User: The target is TagO, a type VI secretion system-associated protein from Pelagibacterium: MANRWLAGLAVLGGLFGPMGPAAMAQAPSAERCAAIGPATERLQCYDSIFRSGVFTGGGAEGEAHGLWTSGVEISQIEGTELPFATLQSEQLIPSLQGGRAPARLTLLCVDGETVLQFGFAGSAMGTPTSNSAPLTLQYDRQPPRSQSVAISPDRQAIGFFDTGEARPVIDQLLETDRLYVRATPQSQRSVTVSFLMEGMAAALGPVREACGW

The starting design is this minibinder: MIVTMELDDGTEKEVDLDKYNNDEYEIDAVYDEDTDEYLIMISSFDENGEDGELIGSGWVSAEEFEQ

Predicted starting complex, target first:
């Protein structure tokens, strides 16, 4: 019994391009998702952005590499692909849903752009009116590096939402054994977690291939 | 206790954690089981009482930290 393929006639042409003035750390663009014609692929794109704090990459196509899970989520209706690689923190932190859960590092290829983002167990990031949030990264024993980064549209993740910003971080992480990440979820004390990078080179294969690097 | 901390500009400073154990700062500690050490991070609050600047990070043995 097929239920609810509302193939909405996507007859709505032509949203070129309302402006987005450049911010220092450009927020992930719902506009890029909106440009996707197939409805299921568009929804998956939106979910990667608007449900980013709890994104797990699905279970169907994941493959383990060290502590990483990576693969390609595929829409059964349209065959649309969402390449991903994701990794849980070594520590548990307070969860928005109650109890404790890990933080999560996720790489995606979304509309040709490489995304590297951090989710903190579903908690909102930044203040309600901010469009950036502080993030501290420490690669192994190197000095800590603090910077303002973009916030996902659902405010559940922070990080690097285009290839130009994400690639330098990925390149550094490929030479890193353990990443330490500090951030402050909304209305909470800061959290500091660690990620064990083992397996990253193999895990990011689907994202690299899809995004052309 | 005294921790040698590294600042954003790469300089090192000996920091007495007791001086930062108050409402003006936030101290985080993360255990590294491979080296049996804690990574310590200290941050200030900004002028609005929100999370501000990272002061630095440093390492201390688990034996010393857990005393």
């Amino acid at each position: 019994m097929a239920n609810r393929w509302l193939a909405g006639l996507a007859v709505l042409g032509g949203l070129f391009g309302p402006m987005g003035p450049a911010a220092m750390a450009q927020a992930p663009s719902a506009e890029r998702c909106a440009a996707i014609g197939p409805a299921t692929e568009r929804l998956q794109c939106y979910d990667s952005i608007f449900r980013s704090g709890v994104f797990t990459g699905g279970g169907a196509e994941g493959e383990a590499h060290g502590l990483w899970t990576s693969g390609v989520e595929i829409s059964q209706i349209e065959g649309t692909e969402l390449p991903f690689a994701t990794l849980q923190s070594e520590q548990l932190i307070p969860s928005l849903q109650g109890g404790r859960a890990p933080a999560r590092l996720t790489l995606l290829c979304v509309d040709g752009e490489t995304v590297l983002q951090f989710g903190f167990a579903g908690s909102a990031m930044g203040t309600p009116t901010s469009n950036s949030a502080p993030l501290t990264l420490q690669y192994d024993r190197q000095p800590p590096r603090s910077q303002s980064v973009a916030i996902s549209p659902d405010r559940q993740a922070i990080g690097f939402f285009d290839t130009g910003e994400a690639r330098p971080v990925i390149d550094q992480l490929l030479e890193t054994d353990r990443l330490y990440v500090r951030a402050t979820p909304q209305s909470q004390r800061s959290v500091t977690v660690s990620f064990l990078m083992e397996g990253m080179a193999a895990a990011l294969g689907p994202v690299r291939e899809a995004c052309g690097w | 206790m005294i921790v040698t901390m590294e600042l954003d500009d790469g300089t090192e400073k000996e920091v007495d954690l007791d001086k930062y154990n108050n409402d003006e700062y936030e101290i985080d500690a993360v255990y590294d089981e491979d080296t049996d050490e804690y990574l310590i991070m200290i941050s200030s609050f900004d002028e609005n009482g929100e999370d501000g600047e990272l002061i630095g990070s440093g390492w201390v043995s688990a034996e010393e930290f857990e005393q």

How does it sit?

Expert: Every structure and binding outcome here is computed, not measured. Residues numbered up to 67 are the binder's, and higher ones are the target's.

The binder lays strands 3 to 5 against the target's sheet. V30, L39, M41 and W59 pack around Q138, Y180 and T192. Acidic residues pair with target arginines: E26 with R189, D32 and D34 with R178, E37 with R141, and D51 with R182. This design is the current lead.

User: Statement: D28->E with S57->G would impair predicted recognition of the target. True?

Expert: True, predicted recognition is impaired. The longer E28 reaches a salt bridge with R182, but G57 gives up serine's hydrogen bond to Q138 and its contact with P144. The pose shifts, and E26 loses a hydrogen bond to S190. Either replacement could be responsible.

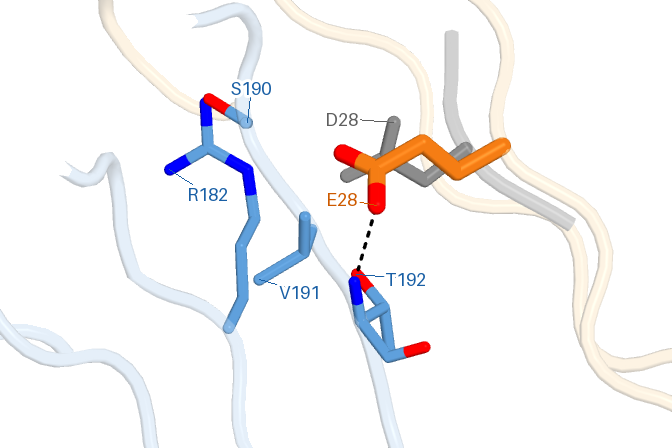
D28->E near R182, S190, V191 and T192, with the old side chain gray, the new one orange and target residues blue. Only one of the repeated predictions is pictured each time, with dashes for its possible hydrogen bonds; the text follows the consensus of the predictions, so the two can differ.

User: Is predicted binding lower or higher after L39->R?

Expert: Much lower, with no reliable pose. L39 rests against Q138 and Y180, a spot that probably cannot accommodate a long, charged side chain.

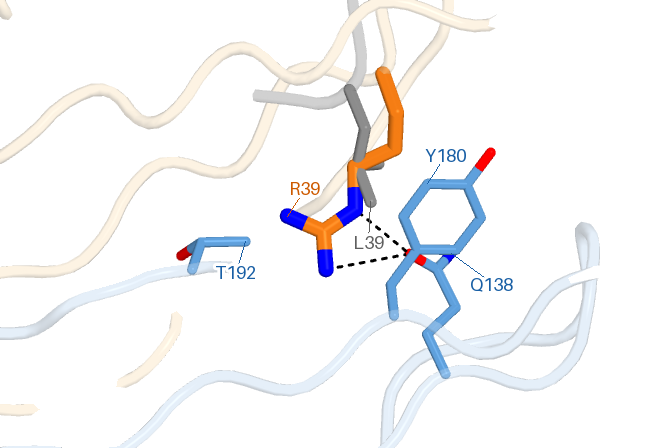
L39->R near Q138, Y180 and T192.

User: Can you tell me how modelled binding shifts, if at all, with D28->E and L39->F?

Expert: It shifts sharply downward, leaving the placement uncertain. Phenylalanine may crowd leucine's site, though E28 could also disturb aspartate's hydrogen bonds to S190 and T192.

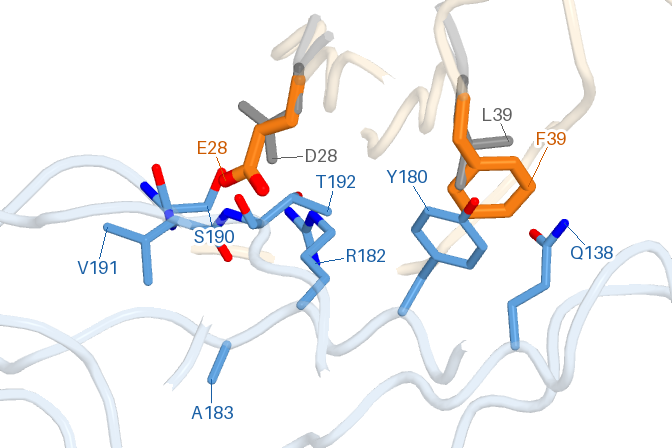
D28->E and L39->F laid onto the earlier pose, near Q138, Y180, S190 and T192.

User: In your opinion, does D51->Y push predicted affinity up or down?

Expert: Neither direction, it seems. This loop position trades its R182 salt bridge for packing against G126, T127 and P134 and a hydrogen bond to the T127 backbone. E26 picks up R182, perhaps compensating. The current lead stays.

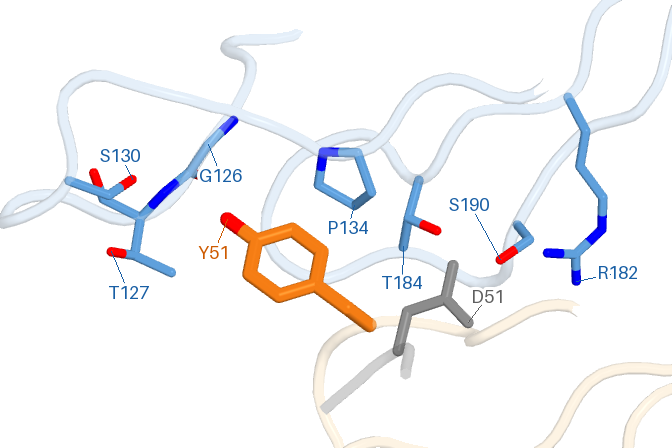
D51->Y near G126, T127, P134, R182 and T184.

User: Statement: D32->N with L54->F would impair predicted recognition. True?

Expert: Not true; predicted recognition improves, and this becomes the current lead. N32 gives up the R178 salt bridge but still hydrogen-bonds to Y180. On strand 5, F54 covers T136 as well as leucine's partner, P144. The broader packing may help, but neither replacement is tested alone.

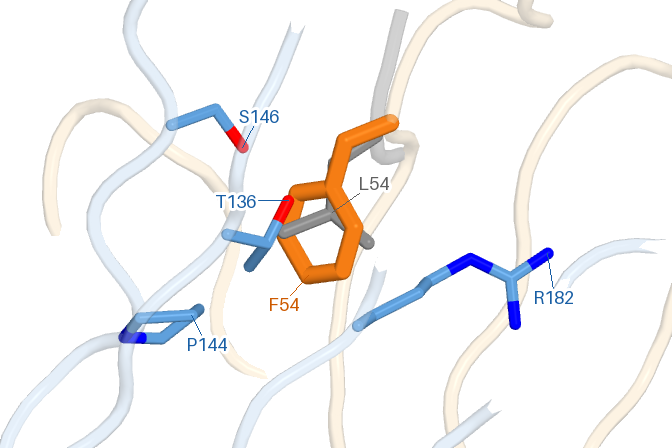
L54->F near T136, P144, S146 and R182.

User: Is computed binding lower or higher after E26->Y and E37->R?

Expert: Far lower, and no dependable pose emerges. The replacements remove the acids that pair with R189 and R141, so lost charge complementarity is a likely cause.

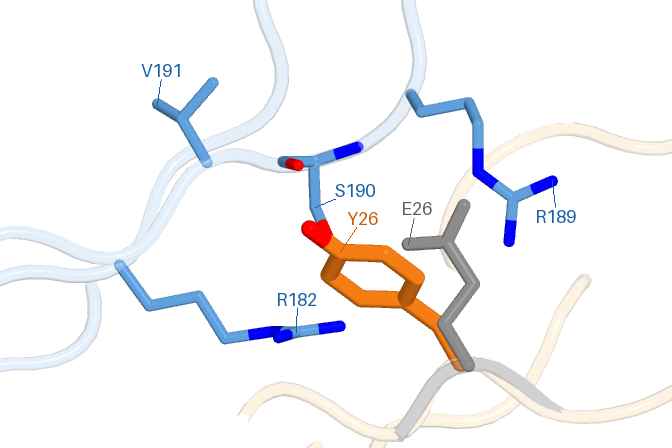
E26->Y laid onto the earlier pose, near R182, R189, S190 and V191.

User: How does predicted binding shift, if at all, with M41->E?

Expert: It shifts steeply downward. On strand 4, M41 packs against R182 and T192, whereas E41 only hydrogen-bonds to T192. S57 also loses its bond to Q138. This site seems to need nonpolar bulk, despite the nearby arginine.

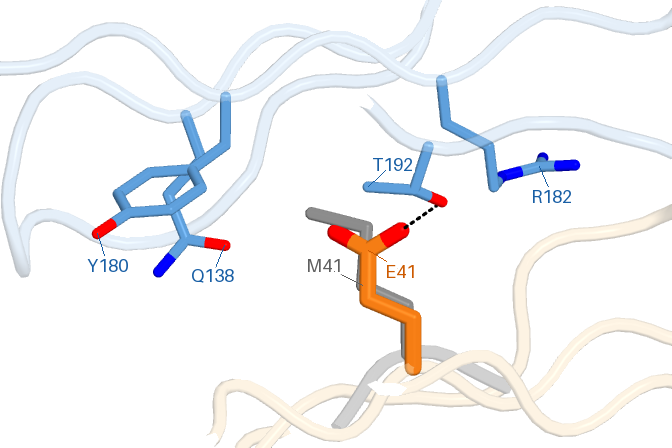
M41->E near Q138, Y180, R182 and T192.

User: Would you say E6->F pushes predicted affinity up or down?

Expert: Up, making this the current lead. On strand 1, E6 touches only P143, while F6 spans P143 and P144. Aromatic rings pack well against prolines, which plausibly explains the gain.

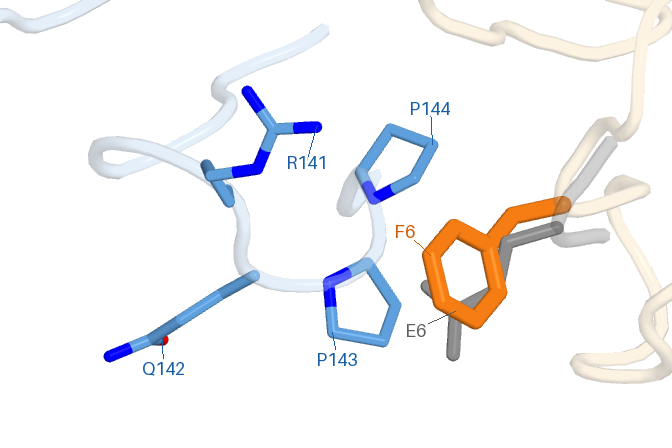
E6->F near R141, Q142, P143 and P144.

User: Statement: F6->Y with E37->R would impair modelled recognition. True?

Expert: True, modelled recognition is severely impaired. Y6 keeps both proline contacts, but R37 puts a positive charge beside R141 where there was a salt bridge. Repulsion is the likelier cause.

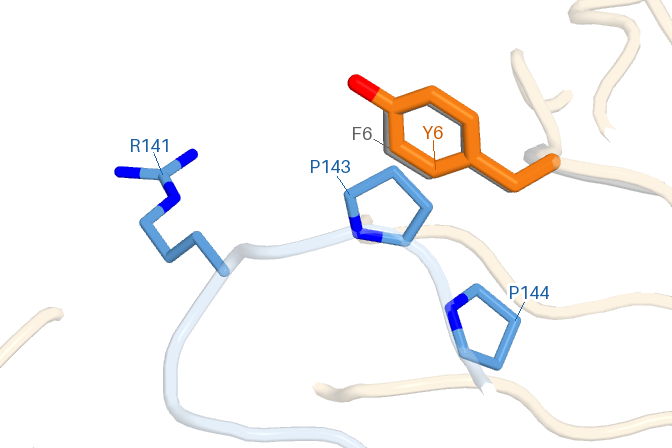
F6->Y near R141, P143 and P144.

User: Is predicted binding lower or higher after A29->R and V30->Y?

Expert: Much lower. Position 29 makes no lasting target contact either way. Y30 reaches Q91 and the T192 backbone but abandons valine's packing on Y180, and neighbors E26, D28 and N32 each lose a contact. The ring may be too large for this part of strand 3.

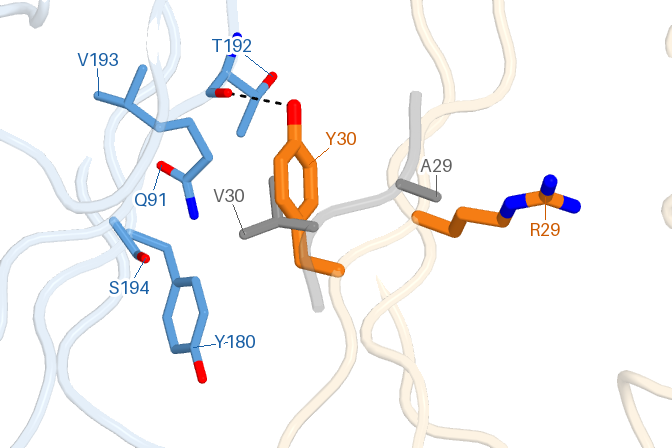
V30->Y and A29->R, with target Q91, Y180 and T192.

User: Can you tell me how computed binding shifts with E37->R and L39->V?

Expert: It shifts far downward. R37 again faces R141 instead of pairing with it, and the shorter V39 keeps Y180 but no longer reaches Q138. Both may contribute.

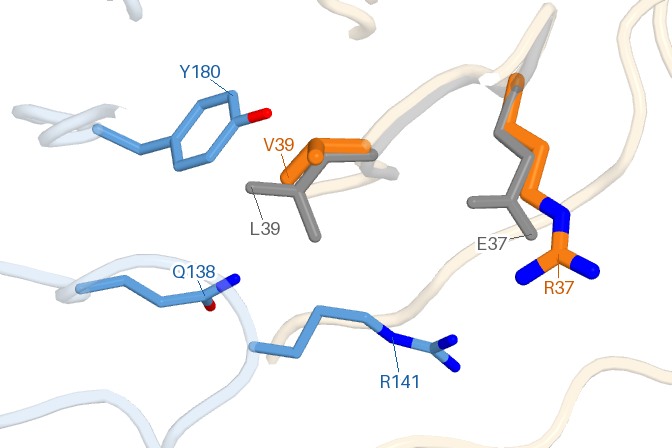
L39->V and E37->R near Q138, R141 and Y180.

User: What is your view on whether F45->L with E50->K pushes predicted affinity up or down?

Expert: Up, and this becomes the current lead. L45 packs against R189 as phenylalanine did. Position 50 leaves T127, and its lysine lies along S187 and Q188, hydrogen-bonding to the S187 backbone. D51 gains a backbone-to-backbone bond with Q188, and F54 reaches R182. A closer fit between the loops may explain the gain, though the replacements cannot be credited separately.

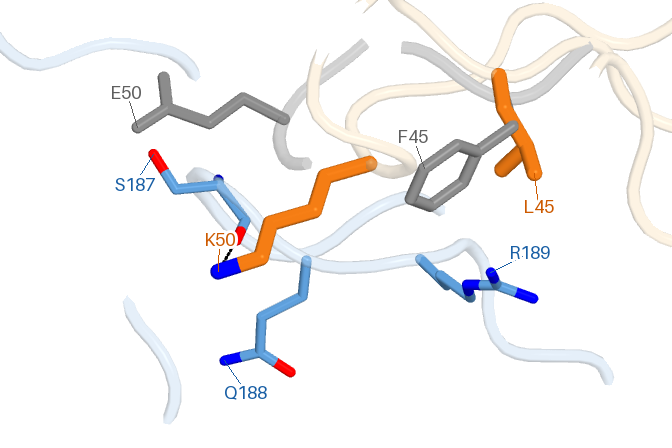
E50->K and F45->L near S187, Q188 and R189, with the old binder laid onto the new pose.

User: Statement: I40->V with D51->A would impair predicted recognition. True?

Expert: Not true; predicted recognition stays steady, and the current lead stands. Position 40 does not engage the target. A51 exchanges the Q188 backbone bond for packing against R189 and S190, apparently an even trade.

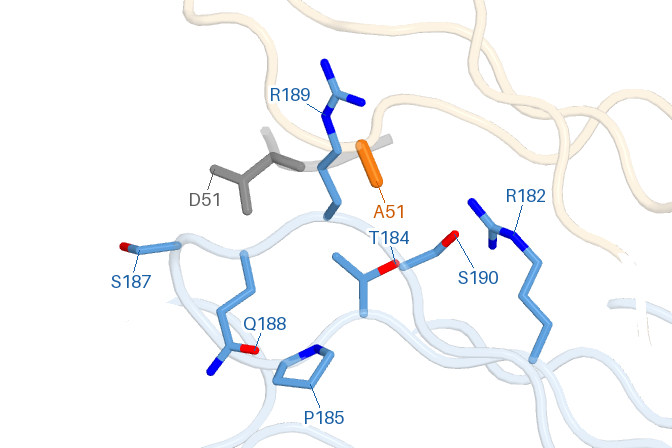
D51->A near T184, Q188, R189 and S190.

User: Is modelled binding lower or higher after E12->I and K13->R?

Expert: Neither; essentially the same. Both positions lie on strand 2, clear of the target before and after. Neither replacement is kept.

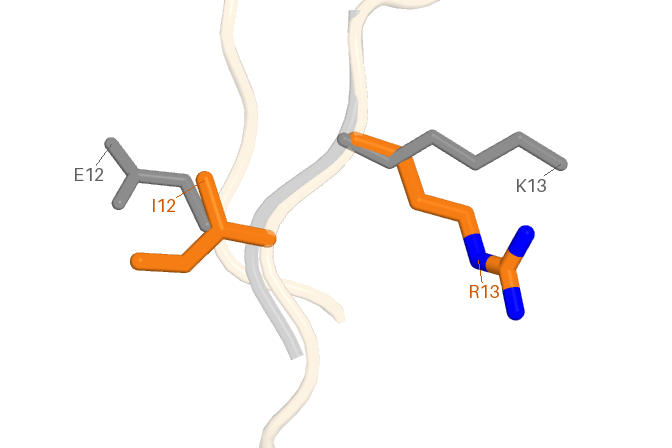
E12->I and K13->R, with the old binder laid onto the new pose and no target residue close enough to draw.

User: How does predicted binding shift, if at all, with D51->A and G56->A?

Expert: It doesn't shift appreciably, so the current lead holds. A51 loses the Q188 bond but nestles against T184, R189 and S190. Position 56 remains out of steady contact.

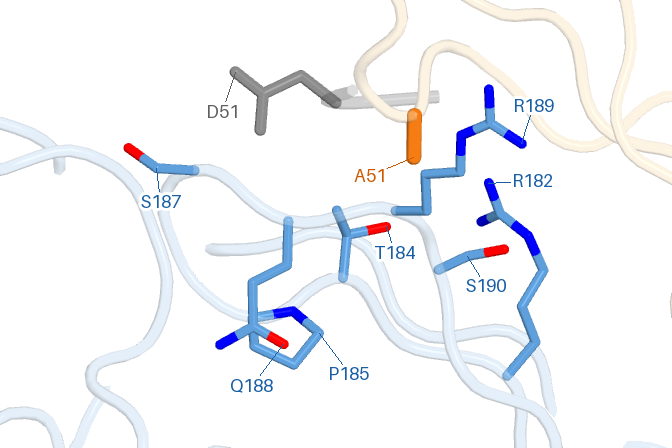
D51->A near T184, Q188, R189 and S190.

User: Do you think D28->S with E53->K pushes computed affinity up or down?

Expert: Neither direction, it seems, and neither is carried forward. S28 packs less than aspartate but preserves the hydrogen bond to T192, which may be what matters. Position 53 only grazes R182 with either charge.

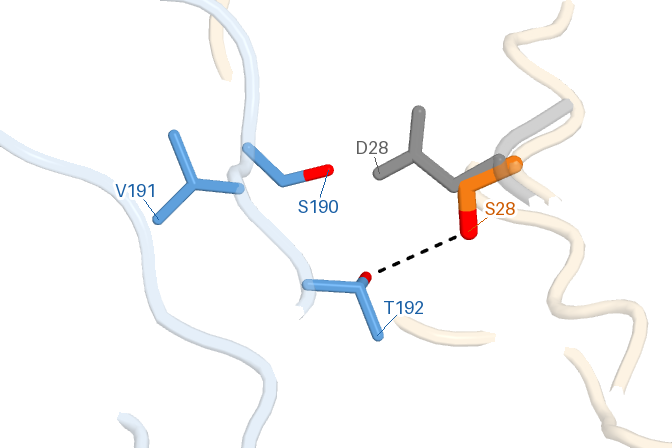
D28->S near S190, V191 and T192.

User: Statement: L7->M with D51->A would impair predicted recognition. True?

Expert: Not true; predicted recognition stays about level, leaving the current lead in place. Position 7 has no stable target contact, and A51 swaps the Q188 bond for packing against T184, again suggesting a tolerant position.

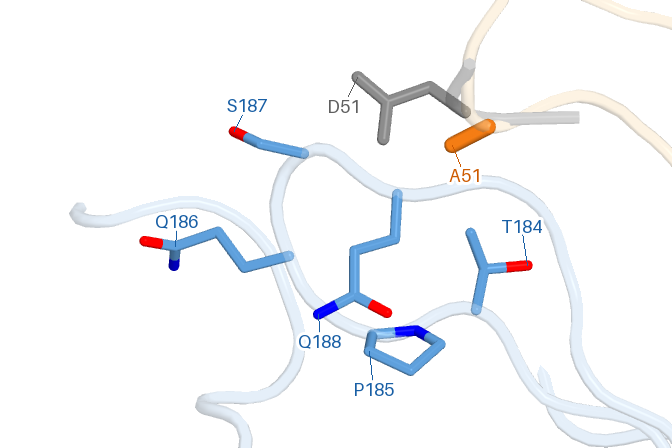
D51->A near T184, P185, S187 and Q188.

User: Which design is best overall, and what does this target want?

Expert: The best carries E6->F, D32->N, F45->L, E50->K and L54->F. It is predicted to bind far better than the start, with a confidently modelled interface.

Its sequence is: MIVTMFLDDGTEKEVDLDKYNNDEYEIDAVYNEDTDEYLIMISSLDENGKDGEFIGSGWVSAEEFEQ

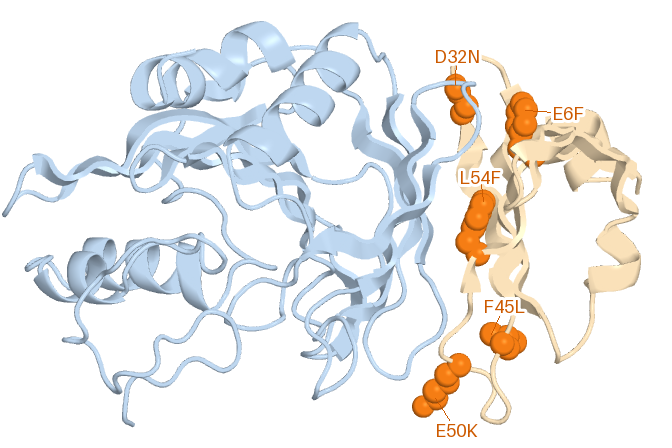
The whole final complex, with the target pale blue, the binder pale orange and side chains that differ from the start as orange spheres.

The predictions favor a nonpolar center, with V30, L39, M41 and W59 packed around the target's Q138, Y180 and T192. Charge at 39 or 41 is strongly disfavored, and designs that resize 30 or 39 also fare badly, though alongside other replacements.

Around that center, they favor an aromatic ring at 6 against P143 and P144, and keeping the acids E26 and E37 near R189 and R141. Every design with R37 falls sharply, although it never appears alone. A short hydrogen-bonding side chain at 28 seems to suit T192, while both designs with glutamate there do worse. N32 with F54, and L45 with K50, are favored as pairs, extending contact to T136 and the S187–Q188 loop.

Not every salt bridge appears necessary, since 32 and 51 can give up their charge. What the predictions warn against most is disturbing the nonpolar center or setting a positive charge against R141.